Mutating a minibinder against a DUF1987 domain-containing protein

The starting design is a 66-residue minibinder that lays two helices against its target, a DUF1987 domain-containing protein from Bacteroidota. Every structure and every effect on binding described here is predicted by computation, not measured.

Target sequence: MMESLHIEATDDTPKISFNPQNGMMEISSRSLPENAGAFYDKVNNWFKVYLNHAHEKTTVKFHFDYISTSSAKQLIQLFNSLNQLAKSKKVDILWCYDQGDSDMLQTGQRLQKLSEVEFQYQEI

Starting binder sequence: MLTKEELEALEREFEEEEERFLRTIRELRRIARETGDEEALRQIKEIIKRFQEFANAFLDFVPELQ

Backbone model:
């Protein structure tokens, strides 16, 4: 049985809450770490293992109030893993943004170009 | 008209500028917390959001890697 990944948010790094037993995955708050690679290695490596134990349906919810360009580049690896997973399992990607945050909506639309799975957009 | 390689180089330069800006932001935030300056913390958050607006405009200008 694969263990969940939980990382508490900091001022510079998002909350991570990945539950492999029900396929509910969340990345939220803000991402501006000085070393984005160091933070996101844990996230991306966990998800690569998850591909071998994936739930029938995986839902990944993104809800940022800010994301740096270097952080967004790190999500490319996560989208690659989700593209692979979507070949055999159900994958939903939910891009959430706060009311009035059109820049975050635009960010999601830009990142969707890197994903074979179409994003669902939700204003919060 | 810029080539793909020139656009990629400009995007990397922007990413470096973004990181320099964020280093300054992290330091200002650290100082604001140490002094208990809640208004400064609020203003820093707004400054970051305005920078995201600028970054989106720049990234839309160089679409090859978006």
């Amino acid at each position: 049985m694969m263990e969940s990944l939980h990382i508490e948010a900091t001022d510079d790094t998002p909350k991570i809450s990945f539950n492999p037993q029900n396929g509910m995955m969340e990345i939220s708050s803000r991402s501006l770490p000085e070393n984005a690679g160091a933070f996101y290695d844990k996230v991306n490596n966990w998800f690569k293992v998850y591909l071998n134990h994936a739930h029938e349906k995986t839902t990944v919810k993104f809800h940022f109030d800010y994301i740096s360009t270097s952080s967004a580049k790190q999500l490319i690896q996560l989208f690659n893993s989700l593209n692979q997973l979507a070949k055999s399992k159900k994958v939903d990607i939910l891009w959430c943004y706060d009311q009035g945050d059109s820049d975050m909506l635009q960010t999601g639309q830009r990142l969707q170009k890197l994903s074979e799975v179409e994003f669902q957009y939700q204003e919060i | 008209m810029l080539t793909k390689e020139e656009l990629e180089a400009l995007e990397r330069e922007f990413e470096e500028e973004e990181e320099r800006f964020l280093r300054t932001i992290r330091e200002l935030r650290r100082i604001a917390r140490e002094t208990g300056d809640e208004e400064a913390l609020r203003q820093i958050k707004e400054i970051i959001k305005r920078f995201q607006e600028f970054a989106n405009a720049f990234l839309d200008f160089v679409p090859e890697l978006q």

The binder's first helix runs from target Lys73 and Thr69, past Tyr66 and Leu32, to an acidic loop carrying Asp11 and Asp12. Its second helix passes target Tyr66 and follows the target helix bearing Asp103, Thr107 and Arg110. Each candidate is made from the incumbent, the best design so far, and compared with it.

1. Binder Pro63, in the second helix, has no stable contact with the target. What does P63I do? Result: The candidate performs about as well as the incumbent in silico and is not kept. Ile63 finds no lasting partner either, which probably explains the tie.

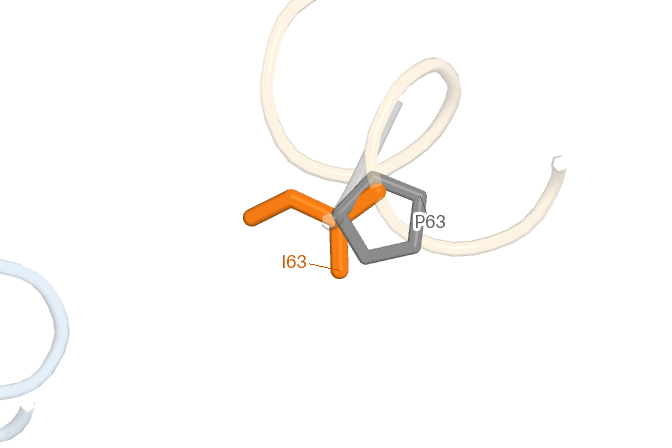
Close-up of P63I, with the old side chain gray and the new one orange; target residues, otherwise blue, are too distant to be drawn. Each close-up shows one of several predicted models, with close polar atoms joined by dashes; some don't hold up in repeat predictions, and the text doesn't count them.

2. Binder Arg26, in the first helix, forms a salt bridge with target Asp12, rests against Glu34 and hydrogen-bonds to the backbone of Leu32 and Pro33. How does R26Q fare? Result: It is expected to reduce affinity, so Arg26 stays. The model cannot place this binder reliably. Glutamine is shorter and uncharged, and presumably cannot replace arginine beside these acidic residues.

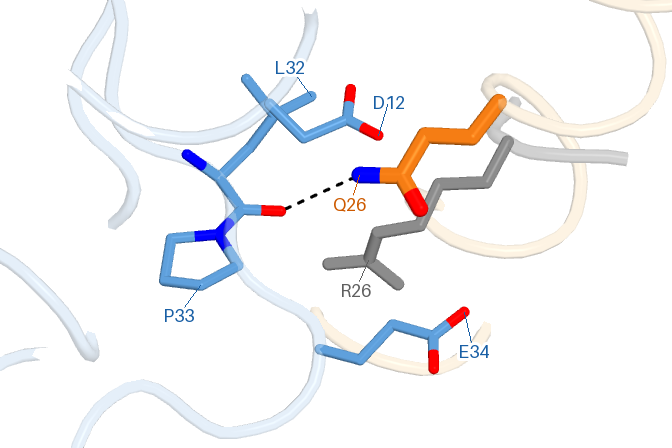
R26Q with target Asp12, Leu32, Pro33 and Glu34.

3. What if R26W puts an aromatic side chain in place of the same arginine, the partner of target Asp12? Result: The candidate underperforms in silico and is set aside. Its placement is again uncertain. Neither a polar amide nor a large ring substitutes, suggesting that the site favors arginine's charge and reach.

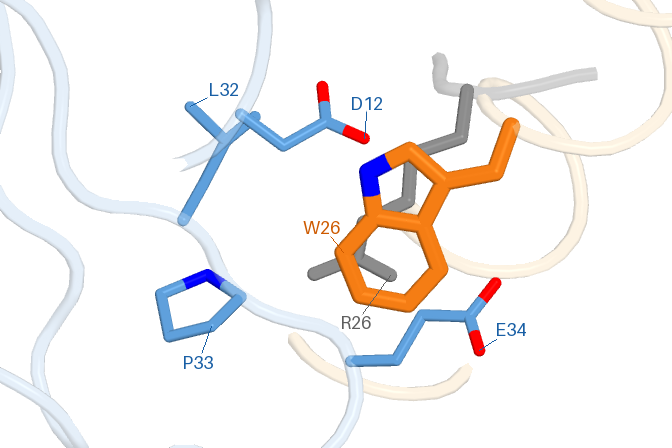
R26W with target Asp12, Leu32, Pro33 and Glu34.

4. Binder Glu18, in the first helix, lies against target Ser68 and Thr69, hydrogen-bonding to Tyr66 and to the side chain and backbone of Thr69. What follows from E18K? Result: By the model, this candidate is far less likely to bind, and it is dropped. No dependable binding geometry emerges. A lysine side chain cannot accept hydrogen bonds, so it probably leaves the target's hydroxyl and backbone donors without a partner.

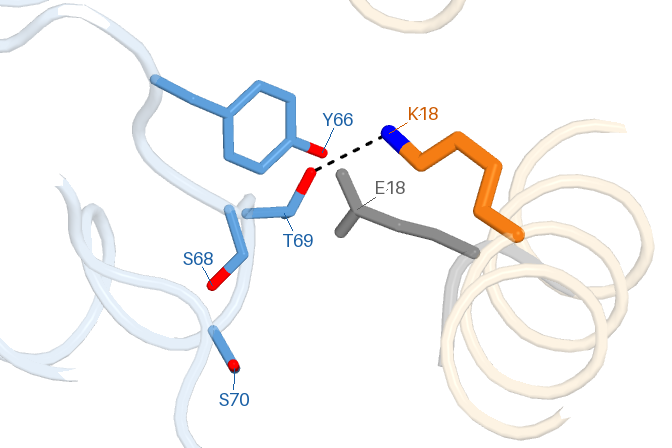
E18K with target Tyr66, Ser68, Thr69 and Ser70.

5. E18L exchanges that glutamate, bonded to target Tyr66 and Thr69, for a hydrophobic residue. How does it compare? Result: It underperforms by a wide margin in silico, and the incumbent stands. The complex again cannot be modelled with confidence. Since neutral leucine also does badly, loss of the carboxylate is a likelier cause than positive charge alone.

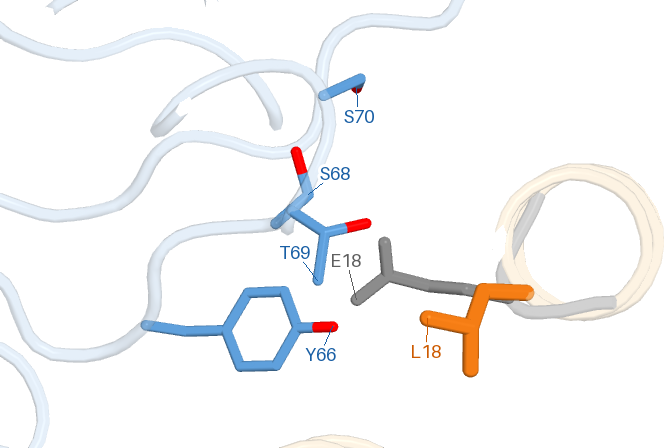
E18L with target Tyr66, Ser68, Thr69 and Ser70.

6. Binder Glu18 bonds to target Tyr66 and Thr69, while binder Ile48, in the second helix, leans on that same tyrosine. What does E18D/I48R do? Result: The pair is expected to enhance affinity, and this candidate becomes the incumbent. Asp18 only grazes target Tyr66 and Ser68 through Ser70. Arg48 keeps the tyrosine contact and adds a salt bridge to target Asp65, despite lying near the target's like-charged Arg30. Binder Gln52 also settles against target Asp103 and Met104. The new bridge may help while aspartate preserves the charge at position 18, but the two contributions cannot be separated.

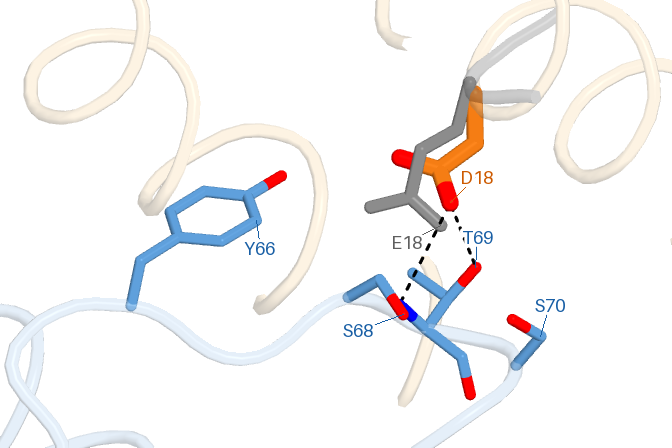
E18D with target Tyr66, Ser68, Thr69 and Ser70.

7. In the second helix, binder Phe58 brushes target Thr69, and binder Leu65 rests on target Leu114. How does F58M/L65K fare? Result: The model makes binding less likely, and neither mutation is retained. Met58 sits against target Thr69, while Lys65 still touches target Leu114 and hydrogen-bonds to Asn80. These added contacts do not explain the decline. Giving up an aromatic ring and a leucine may cost hydrophobic packing, though neither change is tested alone.

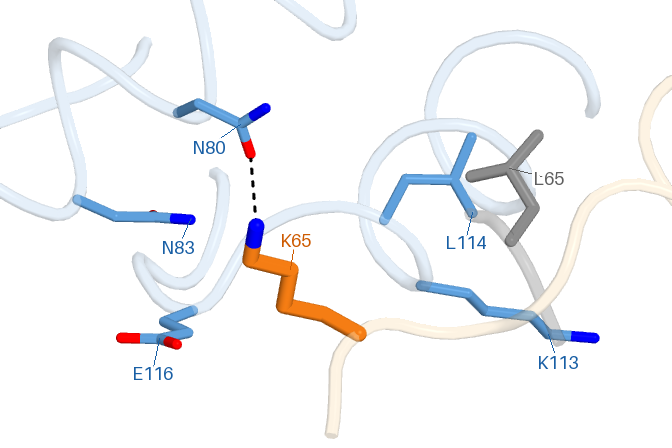
L65K, with the old binder laid onto the new pose, beside target Asn80, Asn83, Lys113, Leu114 and Glu116.

8. Binder Glu15, in the first helix, makes a salt bridge with target Lys73. What happens when E15D shortens it? Result: Affinity is expected to fall, so glutamate remains. Asp15 keeps the bridge, but binder Arg26 loses its pairing with target Asp12, and binder Gln52 comes away from target Asp103. Holding the bridge with a shorter side chain may pull on the rest of the interface.

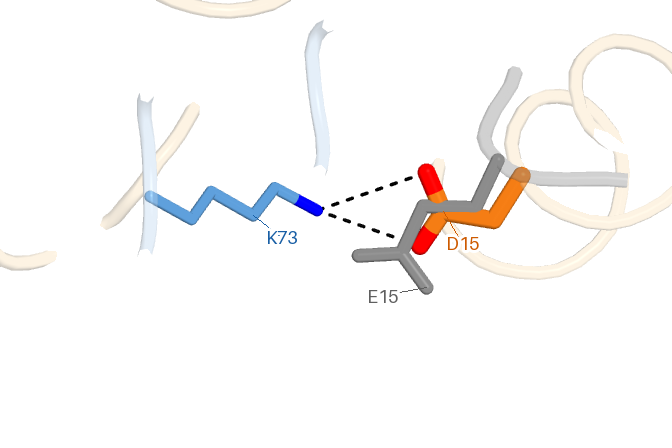
E15D with target Lys73.

9. Binder Ala55, in the second helix, makes only glancing contact with target Tyr66, Ile67 and Thr69. What is the effect of A55V? Result: The candidate outperforms the incumbent in silico and replaces it. Val55 fits against target Ser68 and Thr69, and binder Gln52 gains a hydrogen bond to target Thr107. Valine's extra methyl groups probably fill space that alanine leaves open beside the target loop.

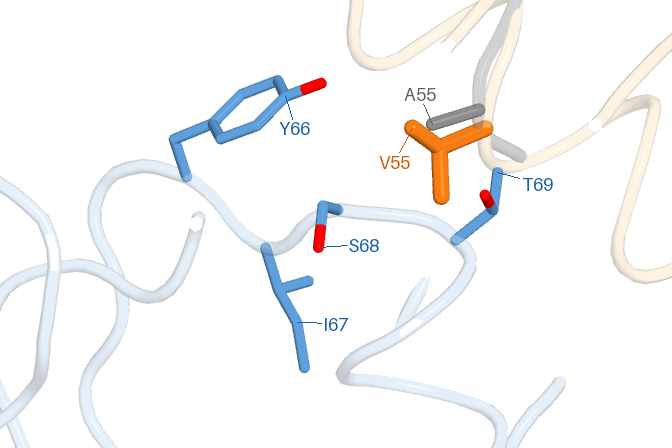
A55V with target Tyr66, Ile67, Ser68 and Thr69.

10. Binder Glu15 pairs with target Lys73. Binder Gln52, in the second helix, touches target Tyr66, Asp103 and Met104 and hydrogen-bonds to Thr107 and the Ile67 backbone. How does E15Y/Q52F compare? Result: It is expected to reduce affinity sharply and is discarded. The binder shifts, with Tyr15 against target Thr69, Ser70 and Lys73, and Phe52 touching only target Asp103. Phenylalanine cannot reproduce glutamine's hydrogen bonds, a plausible cause, although the tyrosine may share responsibility.

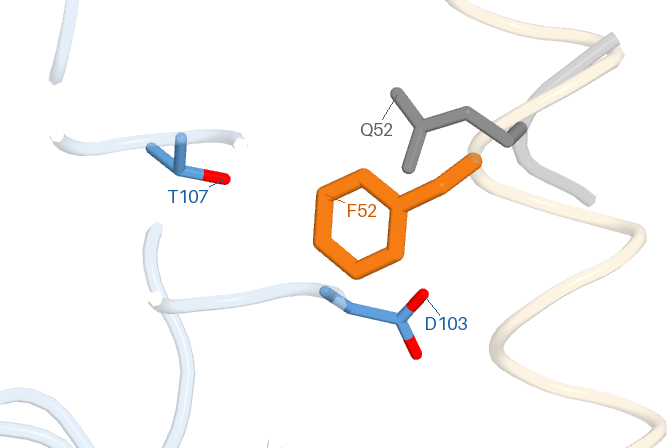
Q52F, with the old binder laid onto the new pose, beside target Asp103 and Thr107.

11. Binder Phe14, in the first helix, has no consistent target partner. What does F14K change? Result: By the model, binding is about as likely as before, and the incumbent stays. Lys14 reaches target Thr69, and binder Phe21 meets target Leu32 and Tyr66. However, binder Glu15 loses its bridge to target Lys73, and binder Asp18 its packing against target Thr69. The gains and losses may cancel.

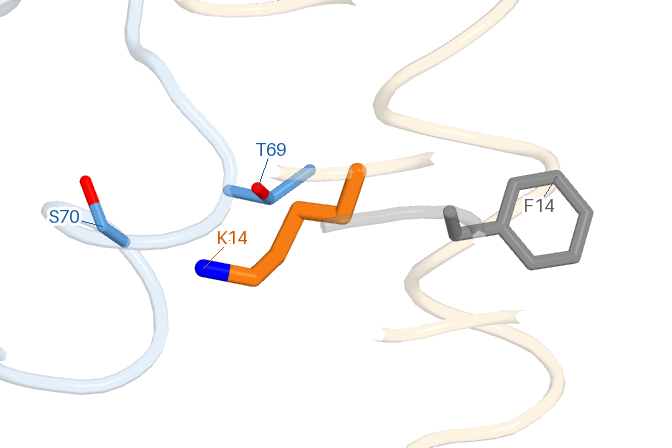
F14K with target Thr69 and Ser70.

12. Binder Ile44, in the second helix, makes no sustained contact with the target. How does I44M fare? Result: The candidate is more likely to bind, by the model, and takes over as incumbent. Met44 has no stable target contact either, so direct contacts do not explain the gain. Elsewhere, binder Asp18 now nestles against target Ser68 and hydrogen-bonds to the side chain and backbone of Ser70, while binder Glu11 and Glu15 lose their bridges to target Lys73. Methionine may alter the binder's own packing and thus how its helices sit.

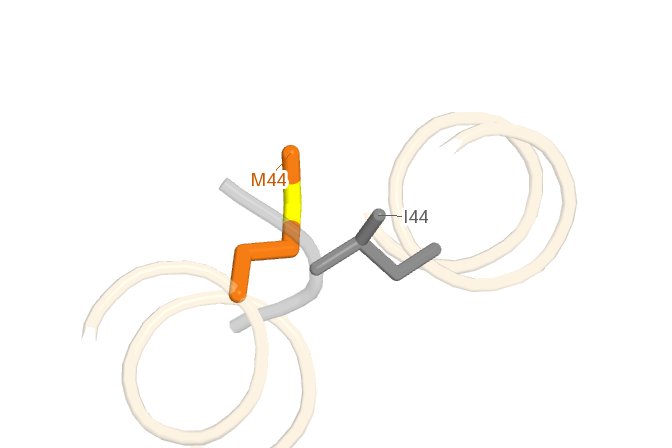
I44M, with no target residue near enough to be drawn.

13. In this incumbent, binder Glu15 no longer holds a steady contact with the target. What does E15V do? Result: It underperforms in silico and is not carried forward. Val15 skims target Thr69, while binder Asp18 trades its contacts with target Ser68 and Ser70 for a hydrogen bond to Tyr66. Valine, like the aspartate tried earlier, favors helices less than glutamate does, so both may unsettle this stretch of the binder.

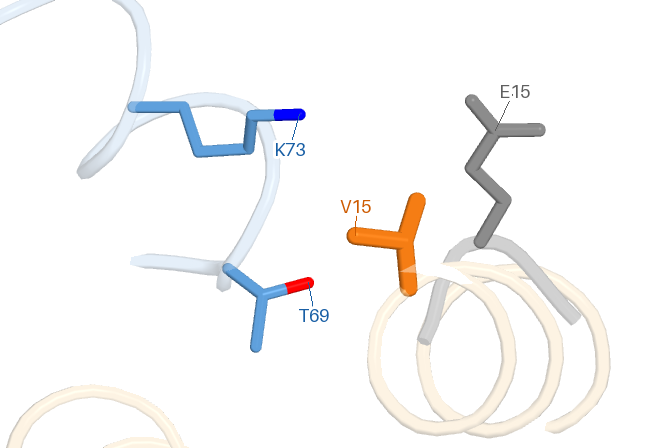
E15V with target Thr69 and Lys73.

14. Binder Ile25, in the first helix, lightly touches target Leu32 and Tyr66, and binder Pro63 now rests on target Leu114. What comes of I25L/P63I? Result: The pair is expected to reduce affinity, leaving the incumbent in place. Leu25 has no regular target contact, while Ile63 spreads across target Arg110, Lys113 and Leu114. Binder Asp18 loses its bonds to target Ser70, which may outweigh the extra packing. P63I alone made little difference earlier, but its surroundings have changed, so I25L cannot be singled out.

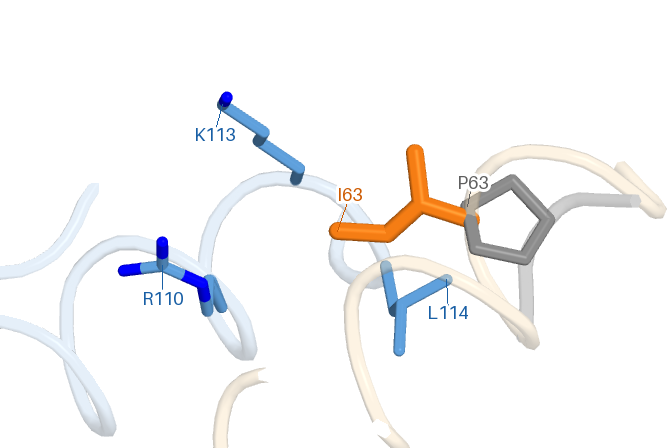
P63I with target Arg110, Lys113 and Leu114.

15. Binder Ile25 grazes target Leu32 and Tyr66, while binder Phe54, in the second helix, lies against target Thr69. How does I25L/F54N compare? Result: The model finds this candidate less likely to bind, and it is passed over. Leu25 now meets target Tyr66, but Asn54 scarcely reaches target Thr69, and binder Asp18 again loses its bonds to target Ser70. Removing the ring may loosen this patch. I25L, shared with the previous candidate, is also suspect but is never isolated.

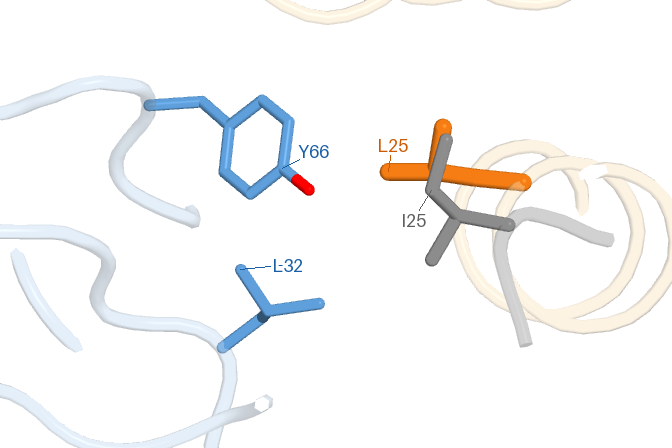
I25L with target Leu32 and Tyr66.

16. Binder Asp60, in the second helix, lies against target Arg110 and forms a salt bridge with it. What is the effect of D60M? Result: Expected affinity is essentially unchanged, and Asp60 is retained. Met60 keeps the packing against target Arg110 without the charge pairing, and binder Asn56 gains a hydrogen bond to target Gln106. The bridge appears dispensable, or else the new contacts compensate.

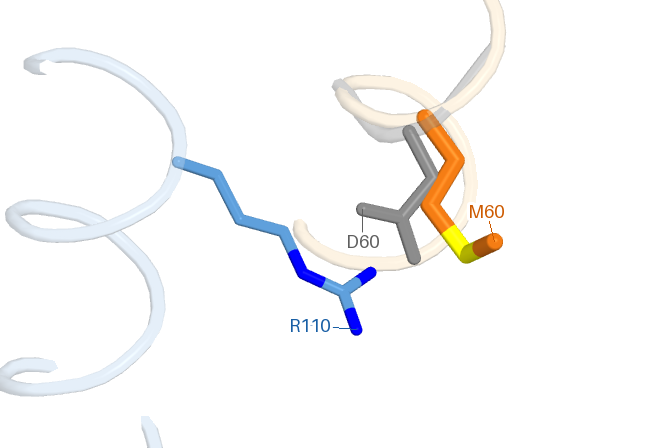
D60M with target Arg110.

The best design overall is candidate 12, which carries E18D/I44M/I48R/A55V. It far outperforms the starting design in silico, and its interface is predicted with confidence.

Final binder sequence: MLTKEELEALEREFEEEDERFLRTIRELRRIARETGDEEALRQMKEIRKRFQEFVNAFLDFVPELQ

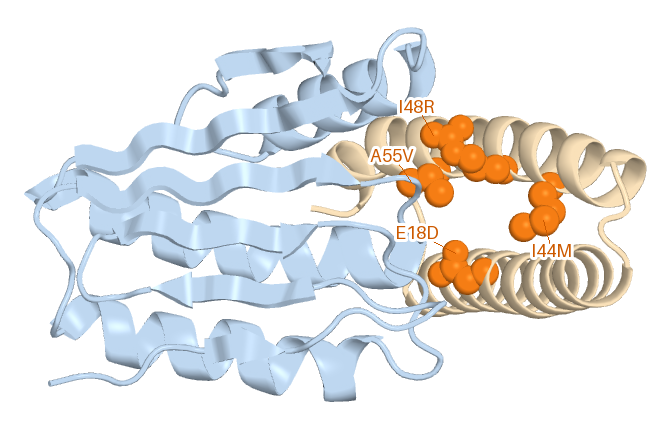
The whole final complex, with the target pale blue, the binder pale orange and the side chains of E18D/I44M/I48R/A55V as orange spheres.

What does this target want from a binder? On the first helix, the predictions favor a carboxylate at position 18, where aspartate accepts hydrogen bonds from target Thr69 and Ser70. They also favor arginine at 26, which joins binder Arg29 and Arg33 in facing the target's acidic Asp11, Asp12 and Glu34. Between these polar sites, binder Phe21 and Leu22 cover target Leu32.

On the second helix, the predictions favor valine over alanine at 55, against target Ser68 and Thr69, and methionine at 44, which seems to act indirectly. With evidence only from paired mutations, they also support arginine at 48, near target Asp65 and Asp101, glutamine at 52, linking target Ile67 and Thr107, and phenylalanines at 54 and 58 beside target Thr69.

The predictions argue against lysine or leucine at binder position 18, glutamine or tryptophan at 26, and aspartate or valine at 15. They give no reason to add contacts for their own sake, especially at the expense of the hydrogen bonds made by binder Asp18 and Gln52.